Student: What surface of the target does this nanobody cover?

Tutor: A strand, a helix and the loop residue just past that helix, on an LLM class flavin-dependent oxidoreductase from an unclassified Dietzia. The patch mixes exposed backbone with nonpolar and charged side chains. Every structure and binding outcome here is a computational prediction, not an assay result.

Student: Here are the sequences, each numbered sequentially rather than by an antibody scheme.
The target is: TEAPTARIDKPQVMAGINVIVADTDEEAQREFTTLQQMFLDLRAGRRRKIQPPVDPAQFAGSSPGMLEISAVGSPETVKAQLDEFVERTGADELITVTYAFDPAVRNRSIELLAELWF
The starting binder is: QVQLQESGGGLVQAGGSLRLSCAASGNIDDIIIMGWYRQAPGKERELVASITIRGKTNYADSVKGRFTISRDNAKNTVYLQMNSLKPEDTAVYYCAALDARSPPFRIGRRGFFNYWGQGTQVTVSS

Here is the predicted structure of the unmutated complex.
Amino acid sequence: TEAPTARIDKPQVMAGINVIVADTDEEAQREFTTLQQMFLDLRAGRRRKIQPPVDPAQFAGSSPGMLEISAVGSPETVKAQLDEFVERTGADELITVTYAFDPAVRNRSIELLAELWF
Amino acid sequence: QVQLQESGGGLVQAGGSLRLSCAASGNIDDIIIMGWYRQAPGKERELVASITIRGKTNYADSVKGRFTISRDNAKNTVYLQMNSLKPEDTAVYYCAALDARSPPFRIGRRGFFNYWGQGTQVTVSS
């Protein structure tokens, strides 16, 4: 049975995830290549400014490794990925980061993410 | 920095109407969502309505059909038109905004919003 004095809310669980939402899965994967390039540069010891998107085919067959905690796709795709992530982690709050070359793409991604959550 | 200034609260009889306003000022170019929350005594703060810069709206079930959120982009102001008010709508109403330049973005019970107004009291009498 519960302790008589234990009426304290459960500690809040926070989990972090990279997020890119676009109108289509294809568009989102293209925008995600900016982050993929950054991780490749870090692994190689290269220091470059943020890079524009490239053809996602360049990363076909790449190990997900450092990027496995990412939700990337259309709103429908990202909703499913976030629901699975929340279920797996038990998170009460998500800490999201959106890394995009074009600020307009960043802003659109955050807007779409907000629409998913409501 | 973003500042939010609410106005329009007050005392009204049940069945009446009020219109809340929230003017955003400061560094506002990347505000992408604004909304209204409310908090009644002894209750948790809850989302009432939100609106994106593209005009997409969302409403709590308890206010659908009675409240309308709208945005005047030229004035950087959002409005909450509250019709058919009930005593259970009595609460402090808070304006909130999400500024895209302030990462990381927390998503949870308190929602996305990273700026808040001071609140305005709405009291609905029988």
């Amino acid at each position: 049975t519960e302790a008589p004095t234990a009426r304290i809310d459960k500690p809040q669980v926070m989990a972090g995830i990279n997020v890119i939402v676009a109108d289509t899965d294809e568009e989102a994967q293209r925008e995600f290549t900016t982050l993929q390039q950054m991780f490749l540069d870090l692994r190689a010891g290269r220091r470059r400014k943020i890079q524009p998107p490239v053809d996602p085919a360049q990363f076909a067959g790449s190990s997900p490794g450092m990027l496995e905690i990412s939700a990337v796709g259309s709103p429908e795709t990202v909703k499913a990925q976030l629901d699975e992530f929340v279920e797996r982690t038990g998170a009460d709050e998500l800490i999201t980061v959106t890394y995009a070359f074009d600020p307009a793409v960043r802003n659109r991604s955050i807007e779409l993410l907000a629409e998913l959550w409501f | 920095q973003v500042q939010l200034q609410e106005s329009g609260g007050g005392l009204v009889q049940a069945g009446g109407s009020l219109r809340l306003s929230c003017a955003a000022s400061g560094n506002i170019d990347d505000i992408i969502i604004m909304g209204w929350y409310r908090q009644a005594p002894g209750k948790e703060r809850e989302l009432v309505a939100s609106i994106t810069i593209r005009g997409k709206t969302n409403y709590a079930d308890s206010v659908k059909g009675r409240f309308t959120i709208s945005r005047d982009n030229a004035k950087n102001t959002v409005y909450l038109q509250m019709n058919s008010l009930k005593p259970e709508d009595t609460a402090v109403y808070y304006c909130a905004a999400l500024d895209a330049r302030s990462p990381p973005f927390r998503i949870g019970r308190r929602g996305f919003f990273n700026y808040w107004g001071q609140g305005t009291q709405v009291t609905v009498s029988s």

How is the interaction altered by valine in place of the binder's Ile33, serine in place of Arg101 and methionine in place of Phe112?

Tutor: It is predicted to be enhanced, and this design becomes the current lead. Val33 in CDR1 still rests against target Phe118, and Met112 in CDR3 still meets target Leu113 and Ala114. Ser101 gives up a glancing contact with target Arg106, perhaps easing repulsion between positive charges, but no single mutation can take the credit.

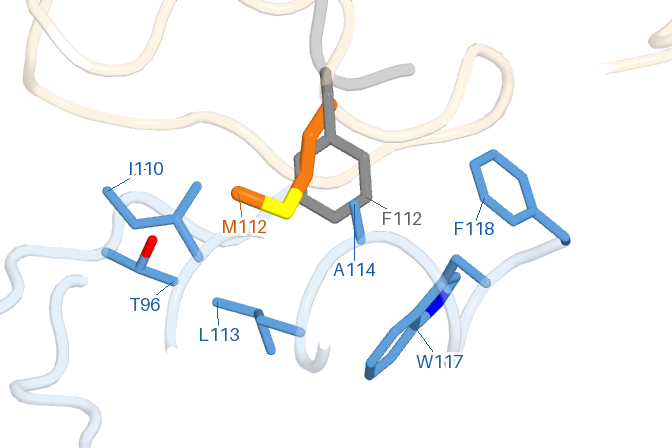
Methionine (orange) in place of binder Phe112 (gray), with target residues including Leu113 and Ala114 in blue. These views use one predicted model apiece and draw its polar contacts as dashes; the text counts only contacts that most of the models share.

Student: Would you expect leucine in place of Phe105 and glutamate in place of Ile107, both in CDR3, to destabilise the complex?

Tutor: Yes, it is predicted to be destabilised, so the current lead stays. Backbone hydrogen bonds to the target strand survive, but the binder shifts. Ile107 nestles among target Leu94, Thr96, Leu113 and Trp117, whereas glutamate keeps only the Trp117 packing. A charge probably suits that largely nonpolar spot poorly, though Leu105 may contribute.

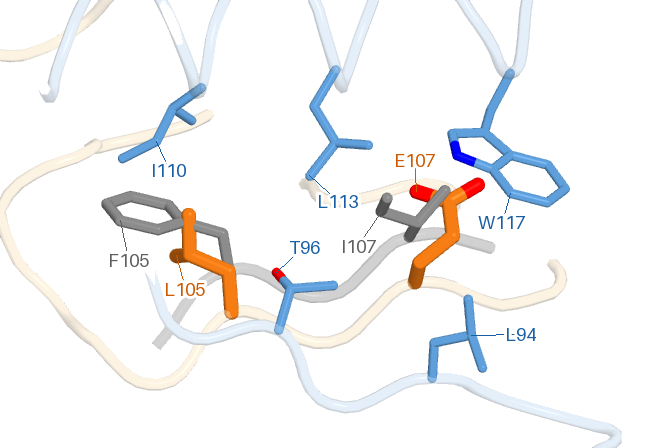
Glutamate in place of binder Ile107 and leucine in place of Phe105, with target Leu94, Thr96, Ile110, Leu113 and Trp117.

Student: Is threonine in place of Ile107 enhancing, neutral or detrimental for affinity?

Tutor: About neutral in the predictions, and it is not kept. Threonine loses the same packing as glutamate but adds a hydrogen bond to the backbone of target Leu94, which may compensate.

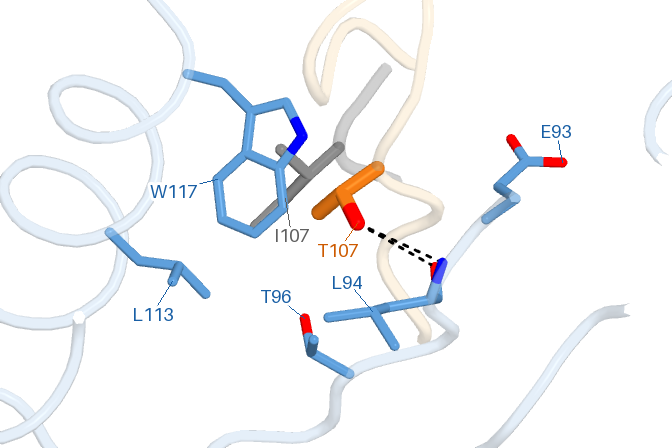
Threonine in place of binder Ile107, with target Leu94, Thr96, Leu113 and Trp117.

Student: Do threonine in place of Arg54 and asparagine in place of Phe105 tend to improve or spoil binding?

Tutor: They tend to spoil predicted binding, and both are dropped. Arg54 in CDR2 lies against target Arg108, despite their like charges, and forms a salt bridge with target Glu111. Threonine offers just a hydrogen bond to Glu111. Asn105 keeps the backbone pairing with target Thr96 but loses a further hydrogen bond there and the contact with target Ile110. Either mutation could be responsible.

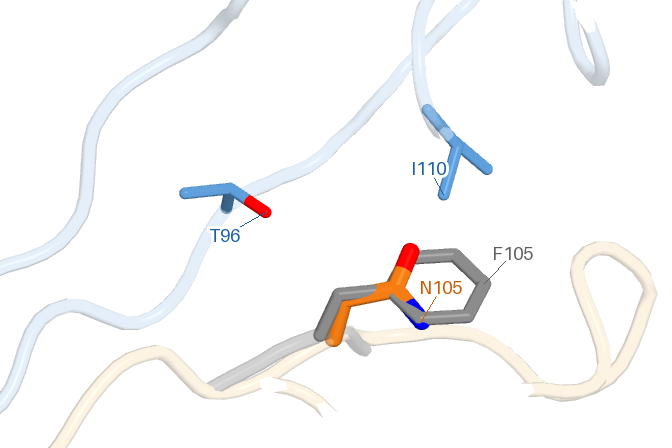
Asparagine in place of binder Phe105, with target Thr96 and Ile110.

Student: How do lysine in place of Thr52 and serine in place of Pro104 alter the interaction?

Tutor: They leave the modelled interaction much the same, so neither is kept. In CDR2, Lys52 trades a hydrogen bond to target Glu111 for a salt bridge with target Glu115. In CDR3, Pro104 leans on target Ile95, while serine only grazes the strand. New backbone hydrogen bonds to target Arg106 may offset contacts lost at target Asn107 and Arg108.

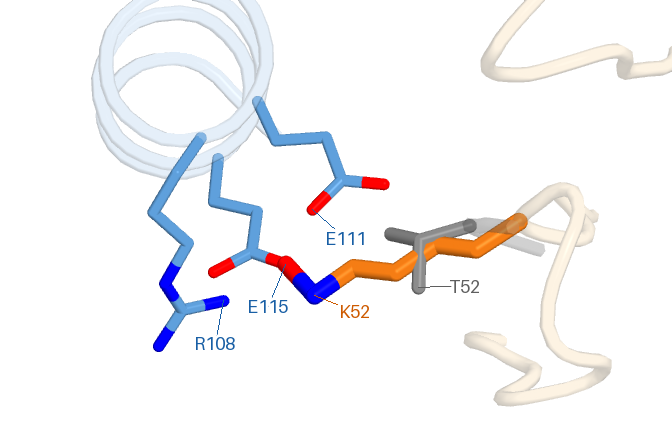
Lysine in place of binder Thr52, with target Arg108, Glu111 and Glu115.

Student: Would asparagine in place of Thr52, tyrosine in place of Arg54 and histidine in place of Asn58 destabilise the complex?

Tutor: No, computed stability stays about level, and the current lead stands. Asn52 preserves the hydrogen bond to target Glu111, while Tyr54 loses the salt bridge but also the like charge near target Arg108. His58 settles against target Glu115 and Phe118, where asparagine only skims Phe118. These CDR2 exchanges seem to balance, even with binder Asp30 and Val33 each losing some contact.

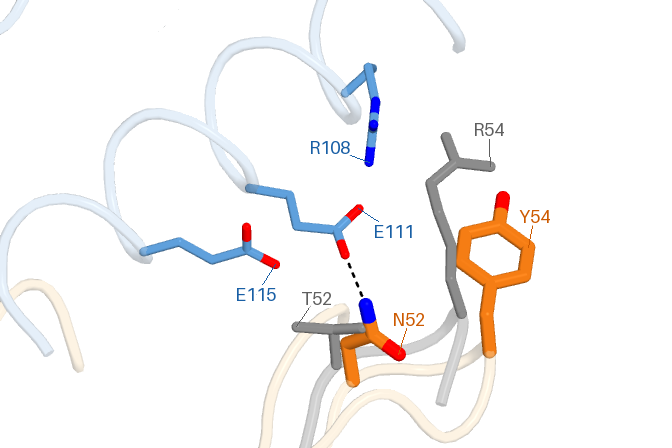
Asparagine in place of binder Thr52 and tyrosine in place of Arg54, with target Arg108, Glu111 and Glu115.

Student: How would you classify tyrosine in place of Asn58, lysine in place of Gly108 and glutamine in place of Met112?

Tutor: Strongly detrimental to predicted affinity, so they are discarded. No reliable bound arrangement emerges, leaving the new contacts unknown. Glutamine may be too polar for target Leu113 and Ala114, or lysine too long where Gly108 brushes target Glu93, but both ideas are conjecture.

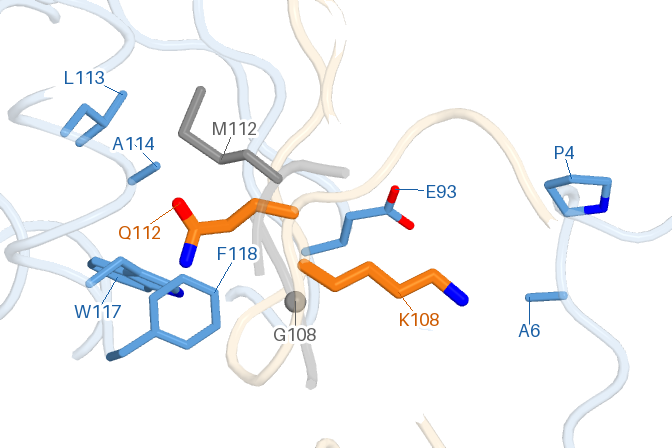
Glutamine in place of binder Met112 and lysine in place of Gly108, with target residues including Glu93, Leu113 and Ala114.

Student: Does histidine in place of Phe105 tend to improve or spoil binding?

Tutor: It tends to improve predicted binding, and this design becomes the current lead. Both residues hydrogen-bond through their backbone to target Thr96 and lie against target Ile110. The gain belongs to histidine, but the contacts don't explain it. Perhaps a smaller, more polar ring suits a site between threonine and isoleucine.

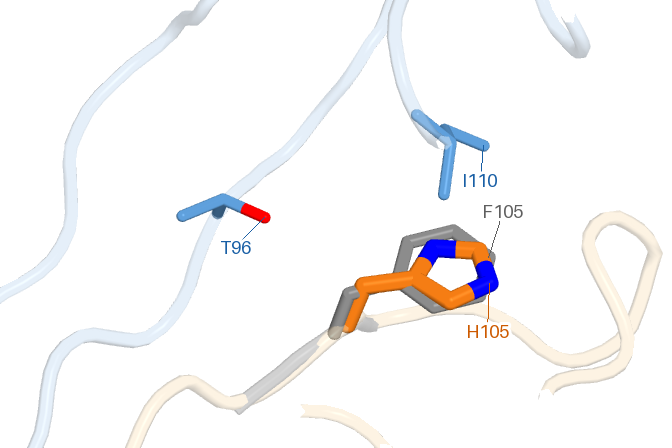
Histidine in place of binder Phe105, with target Thr96 and Ile110.

Student: What happens to the interaction with arginine in place of Leu98 and leucine in place of Met112?

Tutor: It is predicted to be greatly diminished, and neither is retained. Leu112 keeps methionine's partners, but Arg98 in CDR3 scarcely reaches target Ile110, which Leu98 covers. Binder Asp30 in CDR1 also loses its salt bridge to target Arg106 and hydrogen bond to target Asn107. A charge beside Ile110 is the likelier cause, though it is not isolated.

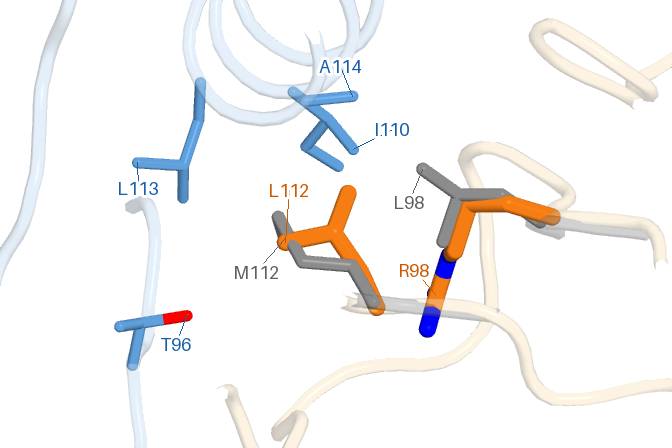
Leucine in place of binder Met112 and arginine in place of Leu98, with target Ile110, Leu113 and Ala114.

Student: Would you expect phenylalanine in place of Lys56 and arginine in place of His105 to destabilise the complex?

Tutor: Yes, it is expected to be less stable, so the current lead holds. Phe56 in CDR2 still touches target Glu115 but cannot form lysine's salt bridge. Arg105 retains the strand pairing and the contact with target Ile110, yet loses another hydrogen bond to target Thr96. Binder Val33 and Ser50 also leave target Phe118. Any of these losses may matter.

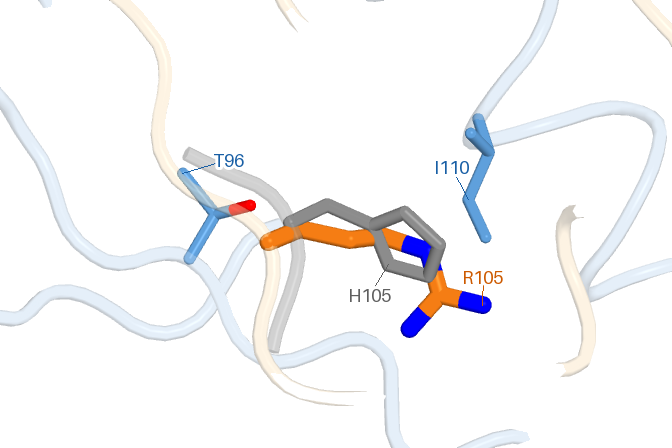
Arginine in place of binder His105, with target Thr96 and Ile110.

Student: Is tyrosine in place of Ala100, in CDR3, enhancing, neutral or detrimental?

Tutor: Highly detrimental to computed affinity, so alanine stays. Tyrosine keeps the contact with target Asn107 and adds a backbone hydrogen bond to target Arg106, but binder Asp30 loses its bonds to both. The large ring probably crowds it out.

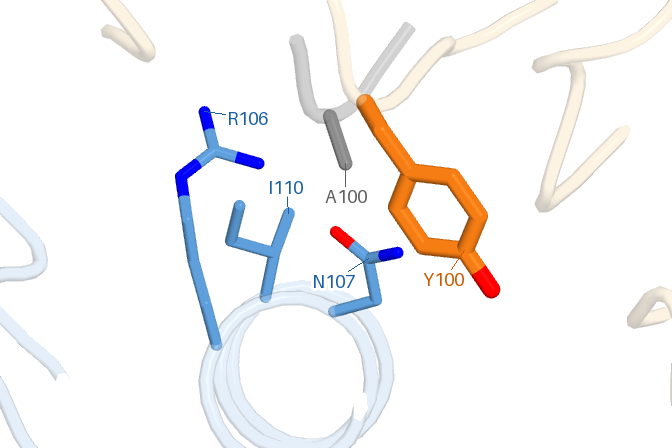
Tyrosine in place of binder Ala100, with target Arg106, Asn107 and Ile110.

Student: Do proline in place of Asp30, alanine in place of Leu98 and isoleucine in place of Gly108 improve or spoil binding?

Tutor: They are predicted to spoil it badly and are left behind. The binder cannot be placed with confidence, so only the old contacts offer clues. Proline lacks the charge that pairs with target Arg106, alanine offers target Ile110 less surface, and isoleucine would put nonpolar bulk near target Glu93.

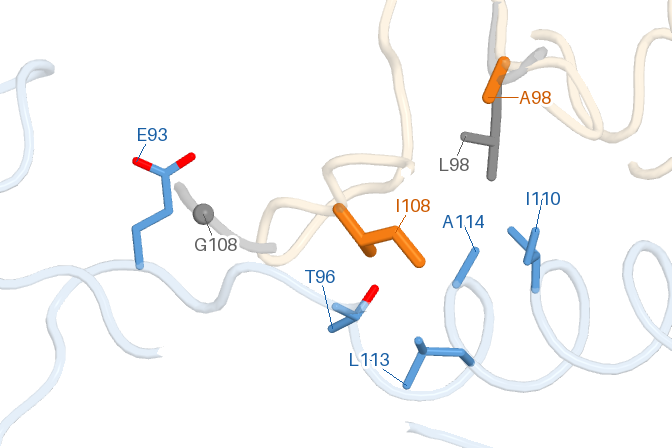
Isoleucine in place of binder Gly108 and alanine in place of Leu98, overlaid on the earlier design's pose, with target Glu93 and Ile110.

Student: How is the interaction altered by tryptophan in place of Asn58 and phenylalanine in place of both His105 and Met112?

Tutor: The modelled interaction is diminished, and the current lead remains. Trp58 and Phe105 keep their predecessors' contacts, but Phe112 misses target Leu113, and binder Ile107 loses its packing against target Leu94. Undoing the favorable histidine probably accounts for some of the decline.

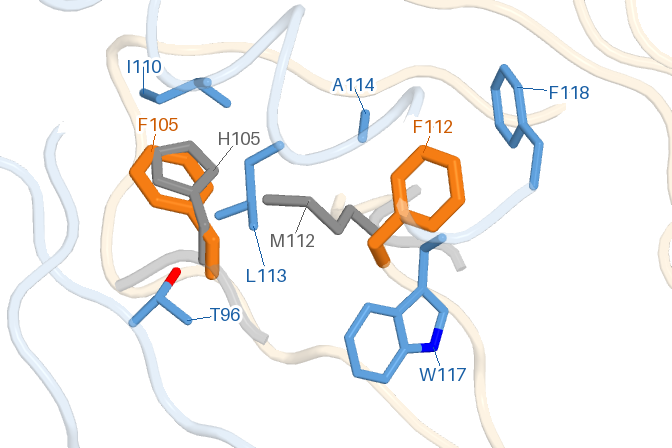
Phenylalanine in place of binder His105 and Met112, with target residues including Thr96, Ile110, Leu113 and Ala114.

Student: Would aspartate in place of Ala100 and leucine in place of Ser101 destabilise the complex?

Tutor: Yes, severely in the predictions, so neither is adopted. Asp100 forms a salt bridge with target Arg106 and a hydrogen bond with target Asn107, exactly the bonds binder Asp30 now loses. Ser101 brushes that arginine, while leucine finds no lasting partner. As with tyrosine, a larger residue at 100 seems to displace Asp30, although leucine may share the blame.

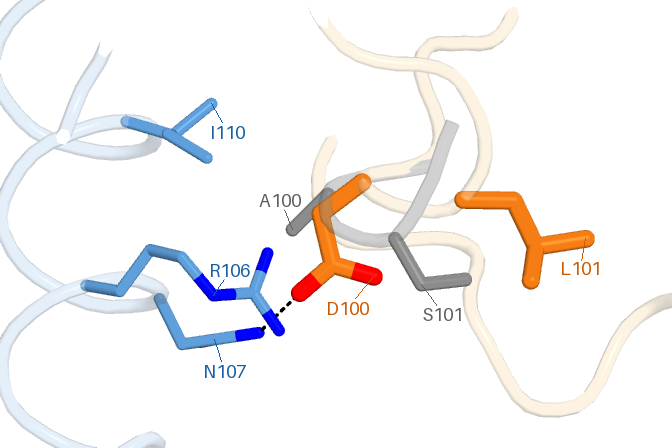
Aspartate in place of binder Ala100 and leucine in place of Ser101, with target Arg106, Asn107 and Ile110.

Student: How would you classify serine in place of Thr52 with lysine in place of Asn58?

Tutor: Roughly neutral for expected affinity, and they are not carried forward. Ser52 loses threonine's hydrogen bond to target Glu111, and binder Val33 slips off target Phe118. Lys58 stays against Phe118 and adds a hydrogen bond to the backbone of target Glu115, plausibly an even trade.

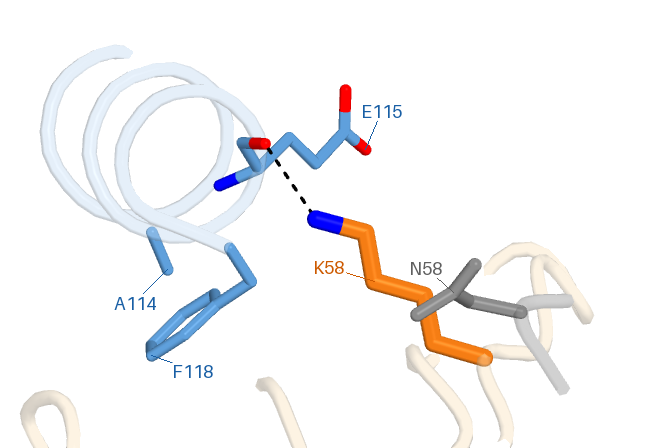
Lysine in place of binder Asn58, with target Ala114, Glu115 and Phe118.

Student: Do glutamate in place of Pro104 and threonine in place of Gly108 tend to improve or spoil binding?

Tutor: They tend to improve modelled binding, making this the current lead. Thr108 rests against target Glu93, which glycine hardly reaches. Glu104 gives up proline's contact with target Ile95 and only skims target Thr96 and Val97. Meanwhile, binder Ala100 and Ser101 gain backbone hydrogen bonds to target Arg106, and Ala100 meets target Ile110. Removing the rigid proline may let CDR3 settle, but the mutations' effects cannot be separated.

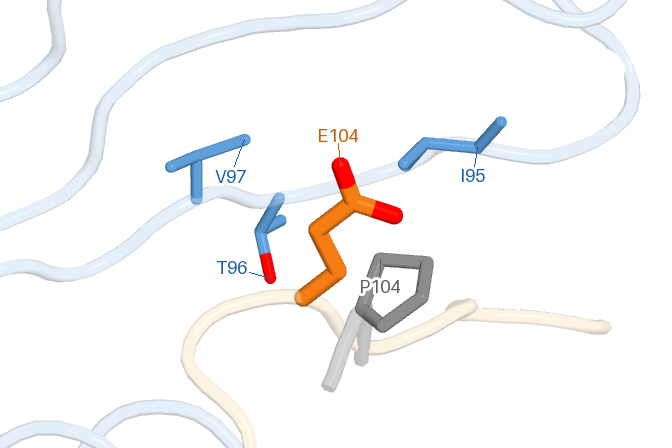
Glutamate in place of binder Pro104, with target Ile95, Thr96 and Val97.

Student: Which design is best overall?

Tutor: That one, carrying Val33, Ser101, Glu104, His105, Thr108 and Met112. It is predicted to bind far better than the starting binder, with a confidently modelled interface.
Its sequence is: QVQLQESGGGLVQAGGSLRLSCAASGNIDDIIVMGWYRQAPGKERELVASITIRGKTNYADSVKGRFTISRDNAKNTVYLQMNSLKPEDTAVYYCAALDASSPEHRITRRGMFNYWGQGTQVTVSS

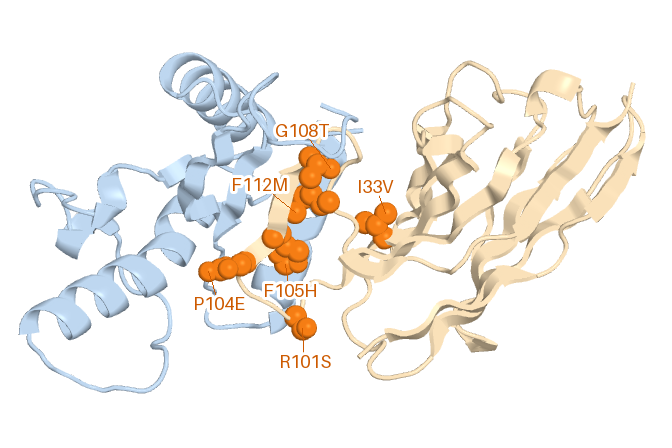
The whole final complex, with the target pale blue, the binder pale orange and side chains that differ from the start as orange spheres.

Student: What does this target want from a binder?

Tutor: The predictions favor a CDR3 whose backbone pairs with the target strand, binder 105 with Thr96 and binder 107 with Leu94. Histidine is preferred to phenylalanine at 105, and isoleucine or threonine serves at 107. Binder Arg106 supplies a positive partner for target Glu93, while Glu104 and Thr108 are favored as a pair.

Along the helix, the favored designs set nonpolar Ile32 and Leu98 against target Ile110, and Met112 against target Leu113 and Ala114. Binder Val33, Leu47 and Phe113 cover target Phe118. In CDR2, positive Arg54 and Lys56 meet target Glu111 and Glu115, though that loop tolerates several exchanges.

Above all, the predictions favor acidic Asp30 paired with target Arg106, with a small alanine at binder 100 leaving it room. Its hydrogen bond to target Asn107 appears dispensable, but every design losing the salt bridge fares far worse. They argue against bulk or a competing acid at binder 100 and, less certainly because those mutations come in combinations, against charge at binder 98 or 107 and a polar side chain at 112.